Designing a nanobody against a Streptomyces DUF6415 protein

A surface that mixes exposed leucines with polar and charged side chains poses a chemical problem: a binder must cover the nonpolar parts while compensating any polar group it takes out of water. The site considered here is such a surface, formed by helices and nearby loops of a DUF6415 family natural product biosynthesis protein from Streptomyces. All structures and outcomes below are computed predictions, plausible but untested by experiment.

Target sequence: MANATAPETKGADRTVQVDVKSIRATTDLLLSPDPGFPGIGEEDNWETLYLLLRGLIMTLIPQVEIRMMGLPESDVPRACASACIGEAQMRLRIGLGDQQGVRIAVAQRLARSVKALLDHYENLASESHT

Starting nanobody sequence: QVQLQESGGGLVQAGGSLRLSCAASGSTSSIFLMGWYRQAPGKEREFVAAIFSNGIPFYADSVKGRFTISRDNAKNTVYLQMNSLKPEDTAVYYCAVVPLGPSVRRYWGQGTQVTVSS

Here is the predicted structure of the unmutated complex.
């Protein structure tokens, strides 16, 4: 089981565009009722998926934080986004495991955080432009 | 359809340095994750380092402090600076990349040999 420390978001290039469409396509695949993990089934493909999902979480957290900081601390959407970030940070500590059923569950849990962070990213943007 | 071109491998004395490069071509979308794996004779392939498109790196414990991964997004190229090389770093080094999209597929390079002599 891999041990993970808190993610490093220092030095993230905030000018990199968030490719919302492609990220949603990835999470839709992983969270579908019949997920059909194409190319998943070999040992090293699970490690790649795990790194991808952790990387997406680490990419989205600072992007959501930027949008949150434009809102009052009492703002309900801000509080919800903050809770989502906290949960995602906790999930980054989950190891991949050796059993395929555990690996699927870990990947789906991480994918749910990616989807939720992306939802907050888009929701907070619409608030700033209404 | 992604094609990978690795370079920079070779023979080096222990304590020396090498810089590996891997250029990706043929992708119509940004490549989110780029990284390096290695395989020594008689051993399983192991993760070395990866870097996300936003520049955040991730390293295996065995190489932290000695290796530095970086990328140039304009060139779709990932680099691995390997310092303080040891004989146990001897391996074939493989570039790997993962584009974002509706499938999760890893594309592999053909590998480049790194040999560290004592």
């Amino acid at each position: 089981m891999a041990n993970a420390t808190a993610p490093e978001t220092k030095g993230a290039d905030r000018t990199v565009q968030v490719d919302v469409k492609s990220i949603r396509a990835t999470t839709d695949l992983l969270l579908s009722p019949d997920p059909g993990f194409p190319g998943i089934g070999e040992e090293d493909n699970w490690e790649t998926l795990y790194l991808l999902l952790r990387g997406l979480i680490m990419t989205l957290i600072p992007q959501v934080e930027i949008r949150m900081m434009g809102l009052p601390e009492s703002d309900v959407p801000r509080a919800c986004a903050s809770a989502c970030i906290g949960e995602a940070q906790m999930r980054l500590r989950i190891g991949l495991g050796d059993q395929q059923g555990v690996r699927i569950a870990v990947a789906q849990r991480l994918a749910r955080s990616v989807k939720a962070l992306l939802d907050h990213y888009e929701n907070l943007a619409s608030e700033s432009h209404t | 359809q992604v094609q990978l071109q690795e370079s920079g491998g070779g023979l080096v004395q222990a304590g020396g340095s090498l810089r590996l490069s891997c250029a990706a071509s043929g992708s119509t979308s940004s490549i989110f994750l780029m990284g390096w794996y290695r395989q020594a004779p008689g051993k399983e392939r192991e993760f070395v380092a990866a870097i996300f498109s936003n520049g955040i790196p991730f390293y295996a414990d065995s190489v932290k402090g000695r290796f530095t991964i970086s990328r140039d997004n304009a060139k779709n190229t990932v680099y691995l600076q390997m310092n303080s090389l040891k004989p146990e770093d001897t391996a074939v080094y493989y570039c790997a990349v993962v584009p974002l999209g509706p499938s999760v597929r890893r594309y592999w390079g053909q590998g480049t040999q790194v040999t560290v002599s004592s």

Residues are numbered sequentially along each chain, without an antibody numbering scheme. In the starting model, the binder's CDR1 and CDR2 loops and framework residue F47 cover the target's helical stretch from L51 to T59, and CDR2 also reaches the loop around target D13. CDR3 lies against target residues from S22 to T26 and from D44 to L56. Each variant is made from the running best and compared with it, beginning with the starting design.

1. Binding-wise, the F32->L variant is predicted to be greatly impaired. In CDR1, the ring of F32 rests against target L52, G55, L56 and T59. With leucine, the model finds no reliable placement for the binder. A broad, flat ring probably suits the helix surface left open by a glycine, and leucine may be too small to cover it.

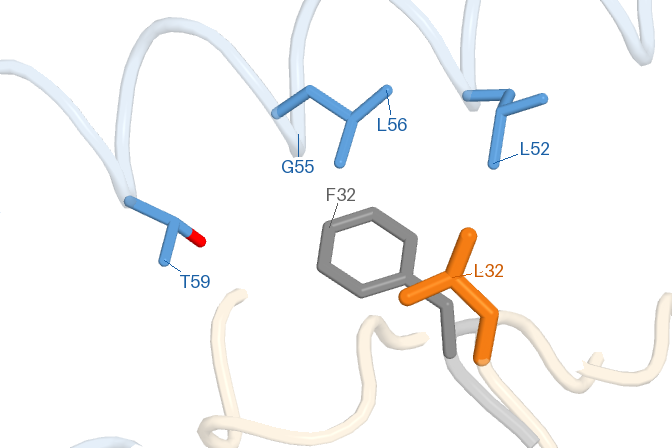
F32->L beside target L52, G55, L56 and T59, with the old side chain gray, the new one orange and target residues blue. Only one of the repeated predictions is pictured each time, with dashes for its possible hydrogen bonds; the text counts only contacts that most of the models share.

2. With G101->N, the binder's predicted hold on the target loosens. G101, in CDR3, hydrogen bonds to target T26 through its backbone, whereas the asparagine variant has no dependable docked structure. Glycine may allow a close approach or a backbone conformation that is harder to reach with a side chain.

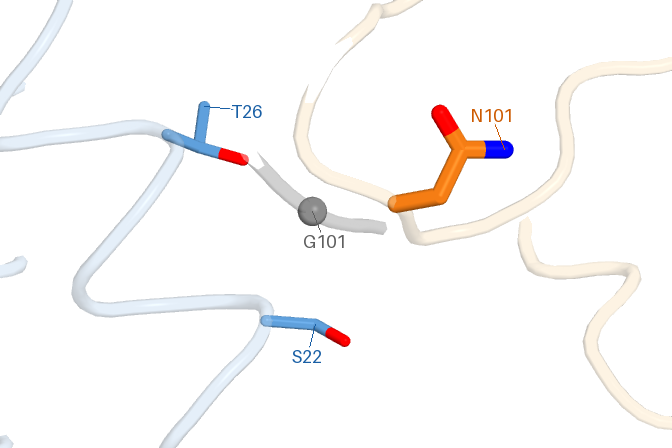
G101->N with target S22 and T26.

3. As a variant of the running best, G101->M is expected to be a much weaker binder. Again the binding arrangement is uncertain, so the CDR3 hydrogen bond to target T26 cannot be confirmed. Both a polar and a nonpolar replacement fare poorly, which suggests that the difficulty lies in adding a side chain here.

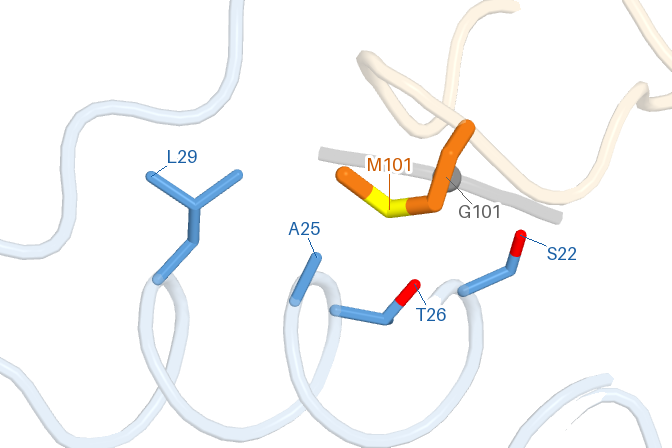
G101->M near target S22, A25, T26 and L29.

4. In the R105->P variant, the modelled interaction with the target is greatly weakened. R105 of CDR3 has no persistent target contact, so contacts do not explain the loss, and the variant cannot be placed with confidence. Proline restricts the backbone and removes an amide hydrogen, which could distort the loop between the contacting residues V104 and R106.

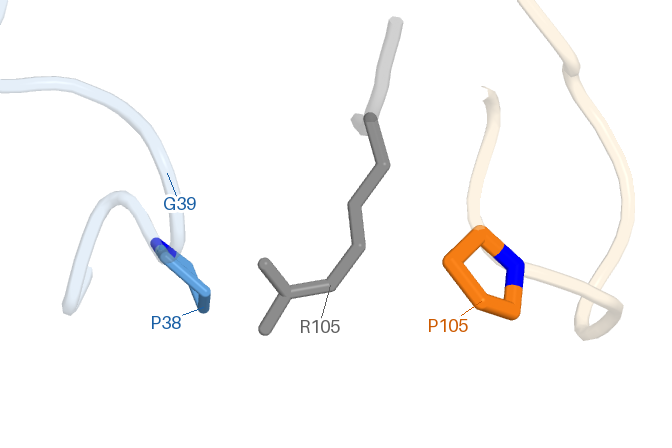
R105->P, laid onto the earlier design's pose, with target P38 and G39.

5. Predicted binding is improved in the V104->I variant. Valine at this CDR3 position touches target L49 and L52. Isoleucine keeps L52, gives up L49 and reaches T26, L29 and L30. Its extra carbon plausibly helps it span the nonpolar surface between the two helices. The mutation enters the running best.

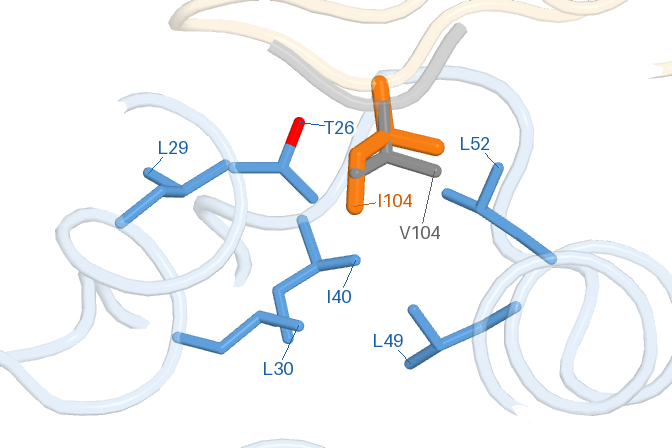
V104->I among target T26, L29, L30, I40, L49 and L52.

6. With S53->T, the computed hold on the target tightens. Serine at this CDR2 position only grazes target V16, while threonine settles against it. Threonine keeps the hydroxyl and adds a methyl group, a likely match for valine's nonpolar side chain. This mutation is carried forward too.

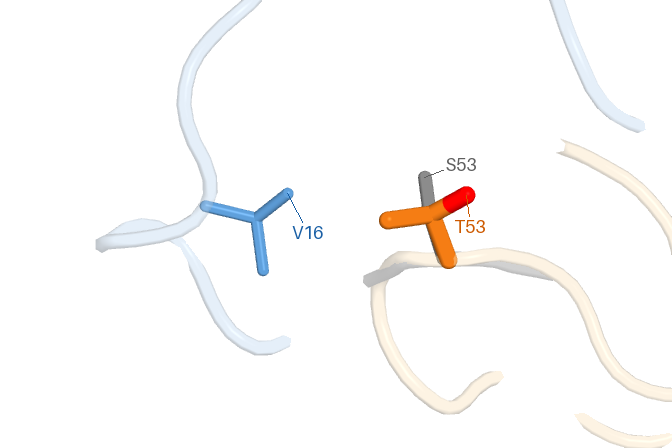
S53->T next to target V16.

7. Compared with the running best, N54->G is predicted to be a weaker binder. N54 of CDR2 touches target A12 and forms a main-chain hydrogen bond with target D13. Glycine loses both and only brushes target V16 and T59, and binder I56 also loses A12. Although the bond uses backbone atoms, asparagine may help hold the loop in the shape needed to make it.

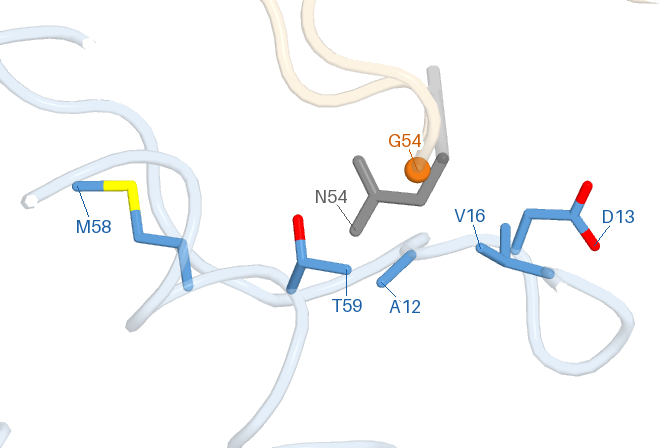
N54->G with target A12, D13, V16, M58 and T59.

8. In the F58->E variant, the predicted interaction is strengthened. The CDR2 phenylalanine lies against target L51, R54 and M58. Glutamate still contacts L51 and M58 but now forms a salt bridge with R54, and elsewhere binder R106 gains a hydrogen bond to target N45. Glutamate probably suits this spot because its methylene groups can meet nonpolar neighbours while its carboxylate pairs with the arginine. E58 joins T53 and I104 in the running best.

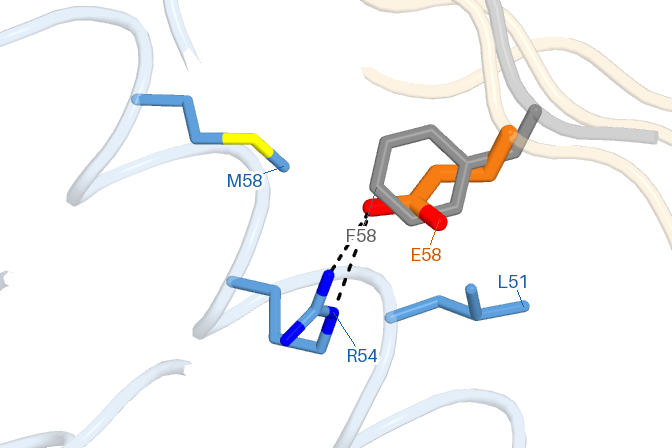
F58->E beside target L51, R54 and M58.

9. Binding-wise, the I104->V variant is predicted to be essentially unchanged. Restoring valine in CDR3 keeps the contact with target L52 but drops T26, L29 and L30. The contacts do not explain why this costs so little when the opposite mutation helped in variant 5. The binder has changed since then, so isoleucine's advantage may be modest or depend on context. The running best keeps I104.

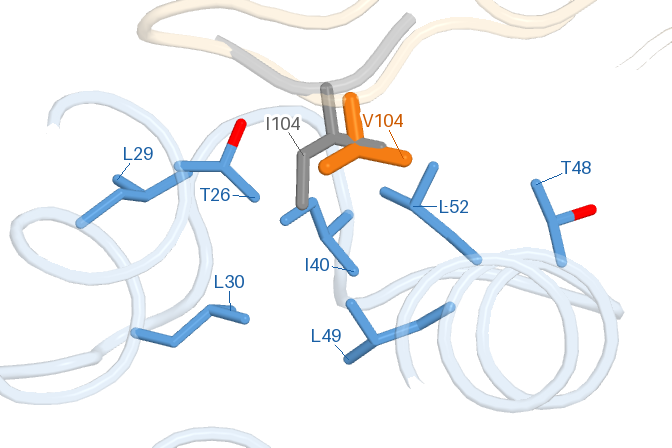
I104->V among target T26, L29, L30, L49 and L52.

10. With L100->T, the modelled hold on the target loosens. L100, in CDR3, rests against target S22 and L56. Threonine keeps these contacts, adds target I23 and hydrogen bonds to S22, as does the backbone of binder G101. A longer contact list therefore need not mean a better design. The new bonds may fail to repay the cost of removing a hydroxyl from water and placing it near nonpolar residues.

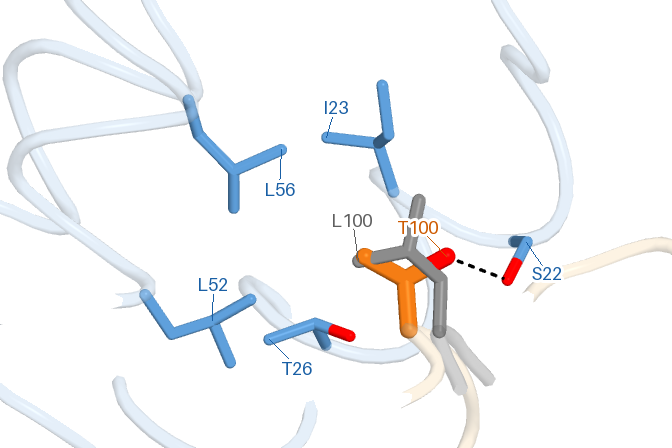
L100->T with target S22, I23, T26, L52 and L56.

11. As a variant of the running best, I56->W is expected to bind more weakly. I56 of CDR2 nestles against target T9, A12 and M58. Tryptophan keeps M58 but exchanges the other loop contacts for G11, and binder E58 loses its own contact with M58. The indole ring seems too bulky to fit between the target's loop and helix without disturbing its neighbours.

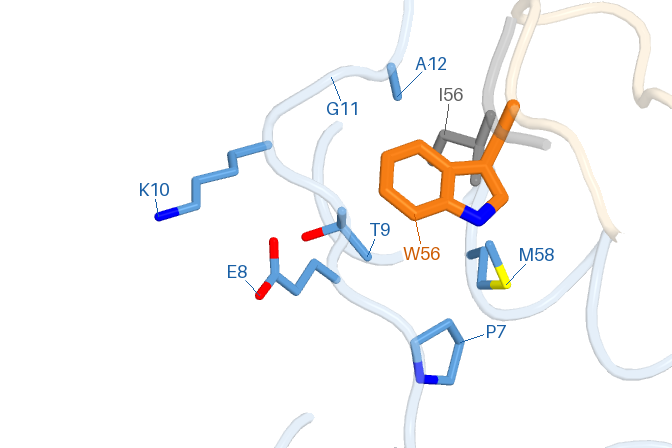
I56->W near the target loop from P7 to A12 and target M58.

12. In the N54->K variant, the computed interaction is greatly weakened. Lysine loses the CDR2 backbone bond to target D13 and only skims target V16 and T59. Binder I56 comes away from target T9, A12 and M58, although binder F52 gains target L51. As with glycine, removing asparagine appears to unseat this part of CDR2, and lysine forms no compensating salt bridge with D13.

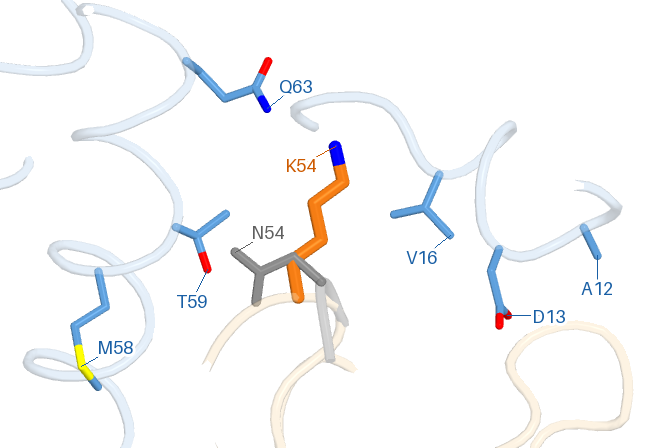
N54->K with target A12, D13, V16, M58, T59 and Q63.

13. Predicted binding is about the same in the R106->L variant. The CDR3 arginine hydrogen bonds to target N45 and T48 and also leans on T48. Leucine keeps only the nonpolar contact with T48. The hydrogen bonds may contribute little overall, as often happens where water can take their place. R106 stays in the running best.

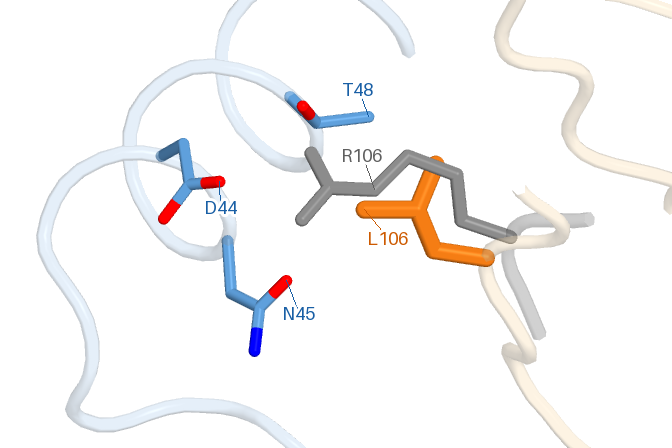
R106->L beside target D44, N45 and T48.

14. With L33->Y, the binder's expected hold on the target loosens. Both side chains at this CDR1 position contact target L51, so the contacts alone do not account for the result. Tyrosine's rigid ring and hydroxyl may simply fit this nonpolar spot less comfortably than leucine does.

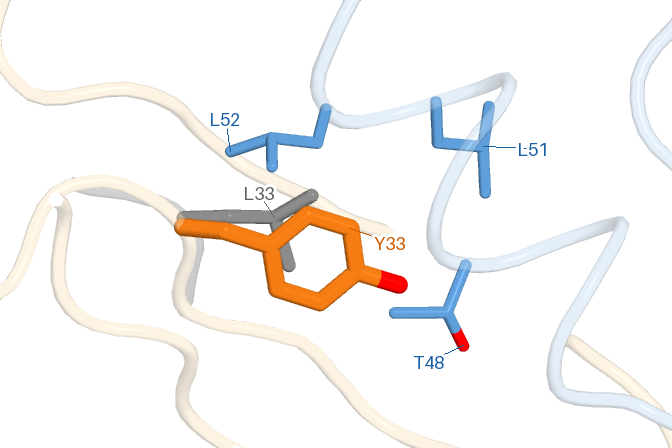
L33->Y with target T48, L51 and L52.

15. Relative to the running best, I104->D is predicted to be a far weaker binder. Aspartate abandons the CDR3 isoleucine's contacts with target T26, L29, L30 and L52 and makes only glancing contact with target G36. Binder R106 gains some packing against target N45. Burying a carboxylate among leucines would be costly, which probably explains why it leaves a patch that accommodates isoleucine or valine.

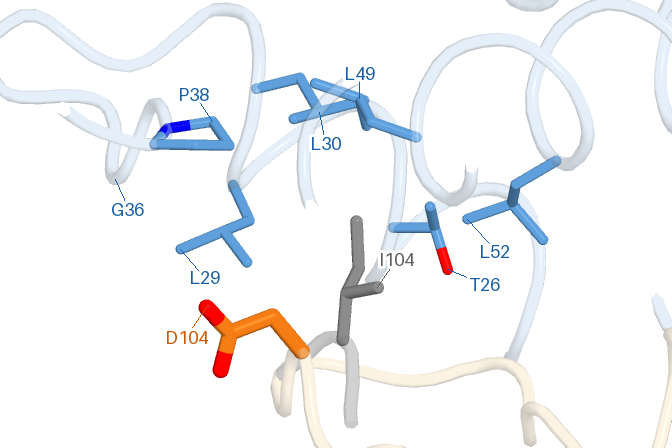
I104->D near target T26, L29, L30, G36 and L52.

16. In the L100->V variant, the modelled interaction is roughly preserved. Valine keeps the CDR3 contacts with target S22 and L56 and adds I23. Binder G101 gains a backbone bond with target S22, while binder T53 loses target V16. Valine resembles threonine in shape, so the contrast with variant 10 suggests that polarity matters more than size here. The running best retains L100.

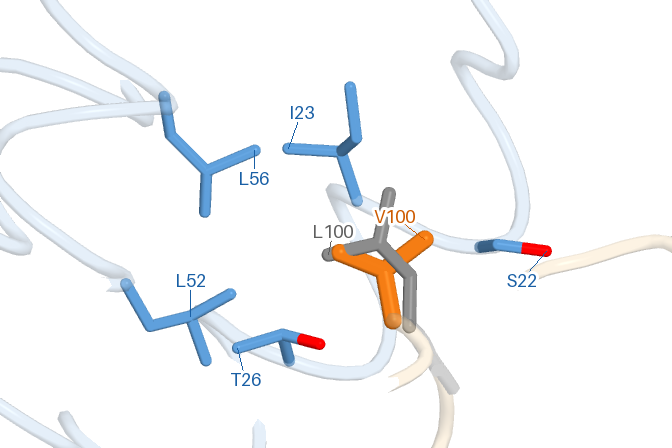
L100->V with target S22, I23, T26, L52 and L56.

17. Binding-wise, the G101->L variant is predicted to be impaired. Leucine's backbone still hydrogen bonds to target T26, but the bond between the two main chains is lost. Binder P102, I104 and E58 lose target A25, L29 and L51, respectively. Meanwhile binder Y37 and R106 engage target E47, the latter through a salt bridge, and binder V98 meets target T48. The added side chain seems to shift CDR3 and the binder with it, consistent with the poor showing of asparagine and methionine.

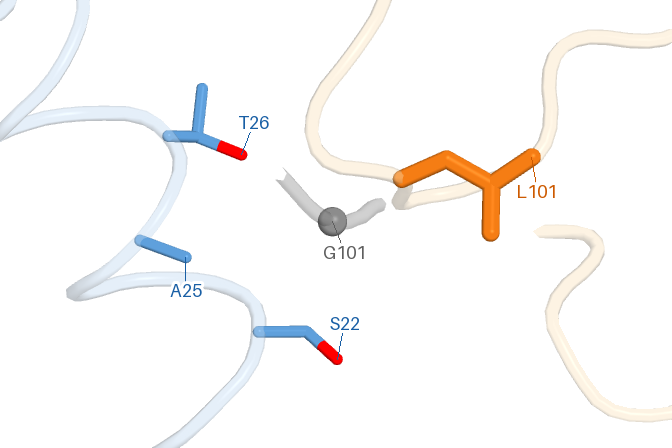
G101->L beside target S22, A25 and T26.

18. With I104->S, the computed hold on the target loosens. In place of isoleucine's contacts with target T26, L29, L30 and L52, serine just skirts target I40 and L52. Binder G101 loses its bond to the main chain of target T26, and binder F47 picks up target M1. A small polar residue probably leaves the nonpolar patch uncovered and CDR3 less supported, though at less cost than charged aspartate.

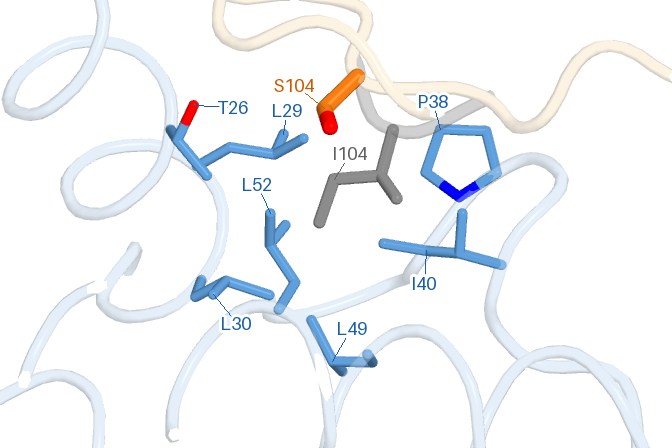
I104->S among target T26, L29, L30, I40 and L52.

The best design overall is variant 8, which carries S53->T/F58->E/V104->I. It is predicted to bind far better than the starting nanobody, and its interface is modelled with confidence.

Final nanobody sequence: QVQLQESGGGLVQAGGSLRLSCAASGSTSSIFLMGWYRQAPGKEREFVAAIFTNGIPEYADSVKGRFTISRDNAKNTVYLQMNSLKPEDTAVYYCAVVPLGPSIRRYWGQGTQVTVSS

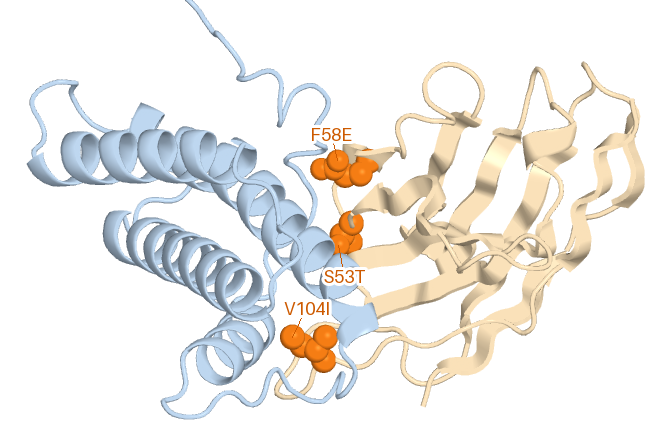
The whole final complex, with the target pale blue, the binder pale orange and the side chains of S53->T/F58->E/V104->I as orange spheres.

For this target, the predictions favor nonpolar side chains of suitable size over the helices. In the binder, that means phenylalanine at position 32 over target G55 and its neighbours, leucine at 33 against target L51, leucine or valine at 100 near target L56, and isoleucine or valine at 104 against target L52. Binder F47, F52, V98 and P102 add further packing, although no variant tests them.

The favored polar contacts are specific: binder G101 bonding through its backbone to target T26, binder N54 through its backbone to target D13, and binder E58 pairing with target R54. Around N54, the models prefer threonine at binder position 53 against target V16 and isoleucine at 56 against the target's loop. Binder position 106 accepts arginine or leucine, and the final model's salt bridge from binder R45 to target D44 remains untested.

The predictions argue against adding a side chain at binder position 101, placing polar or charged groups at 100 or 104, shrinking F32 to leucine, or putting large aromatic rings at 33 or 56. They also disfavor glycine or lysine at 54 and proline at 105, where the shape of the binder's loops is probably at stake.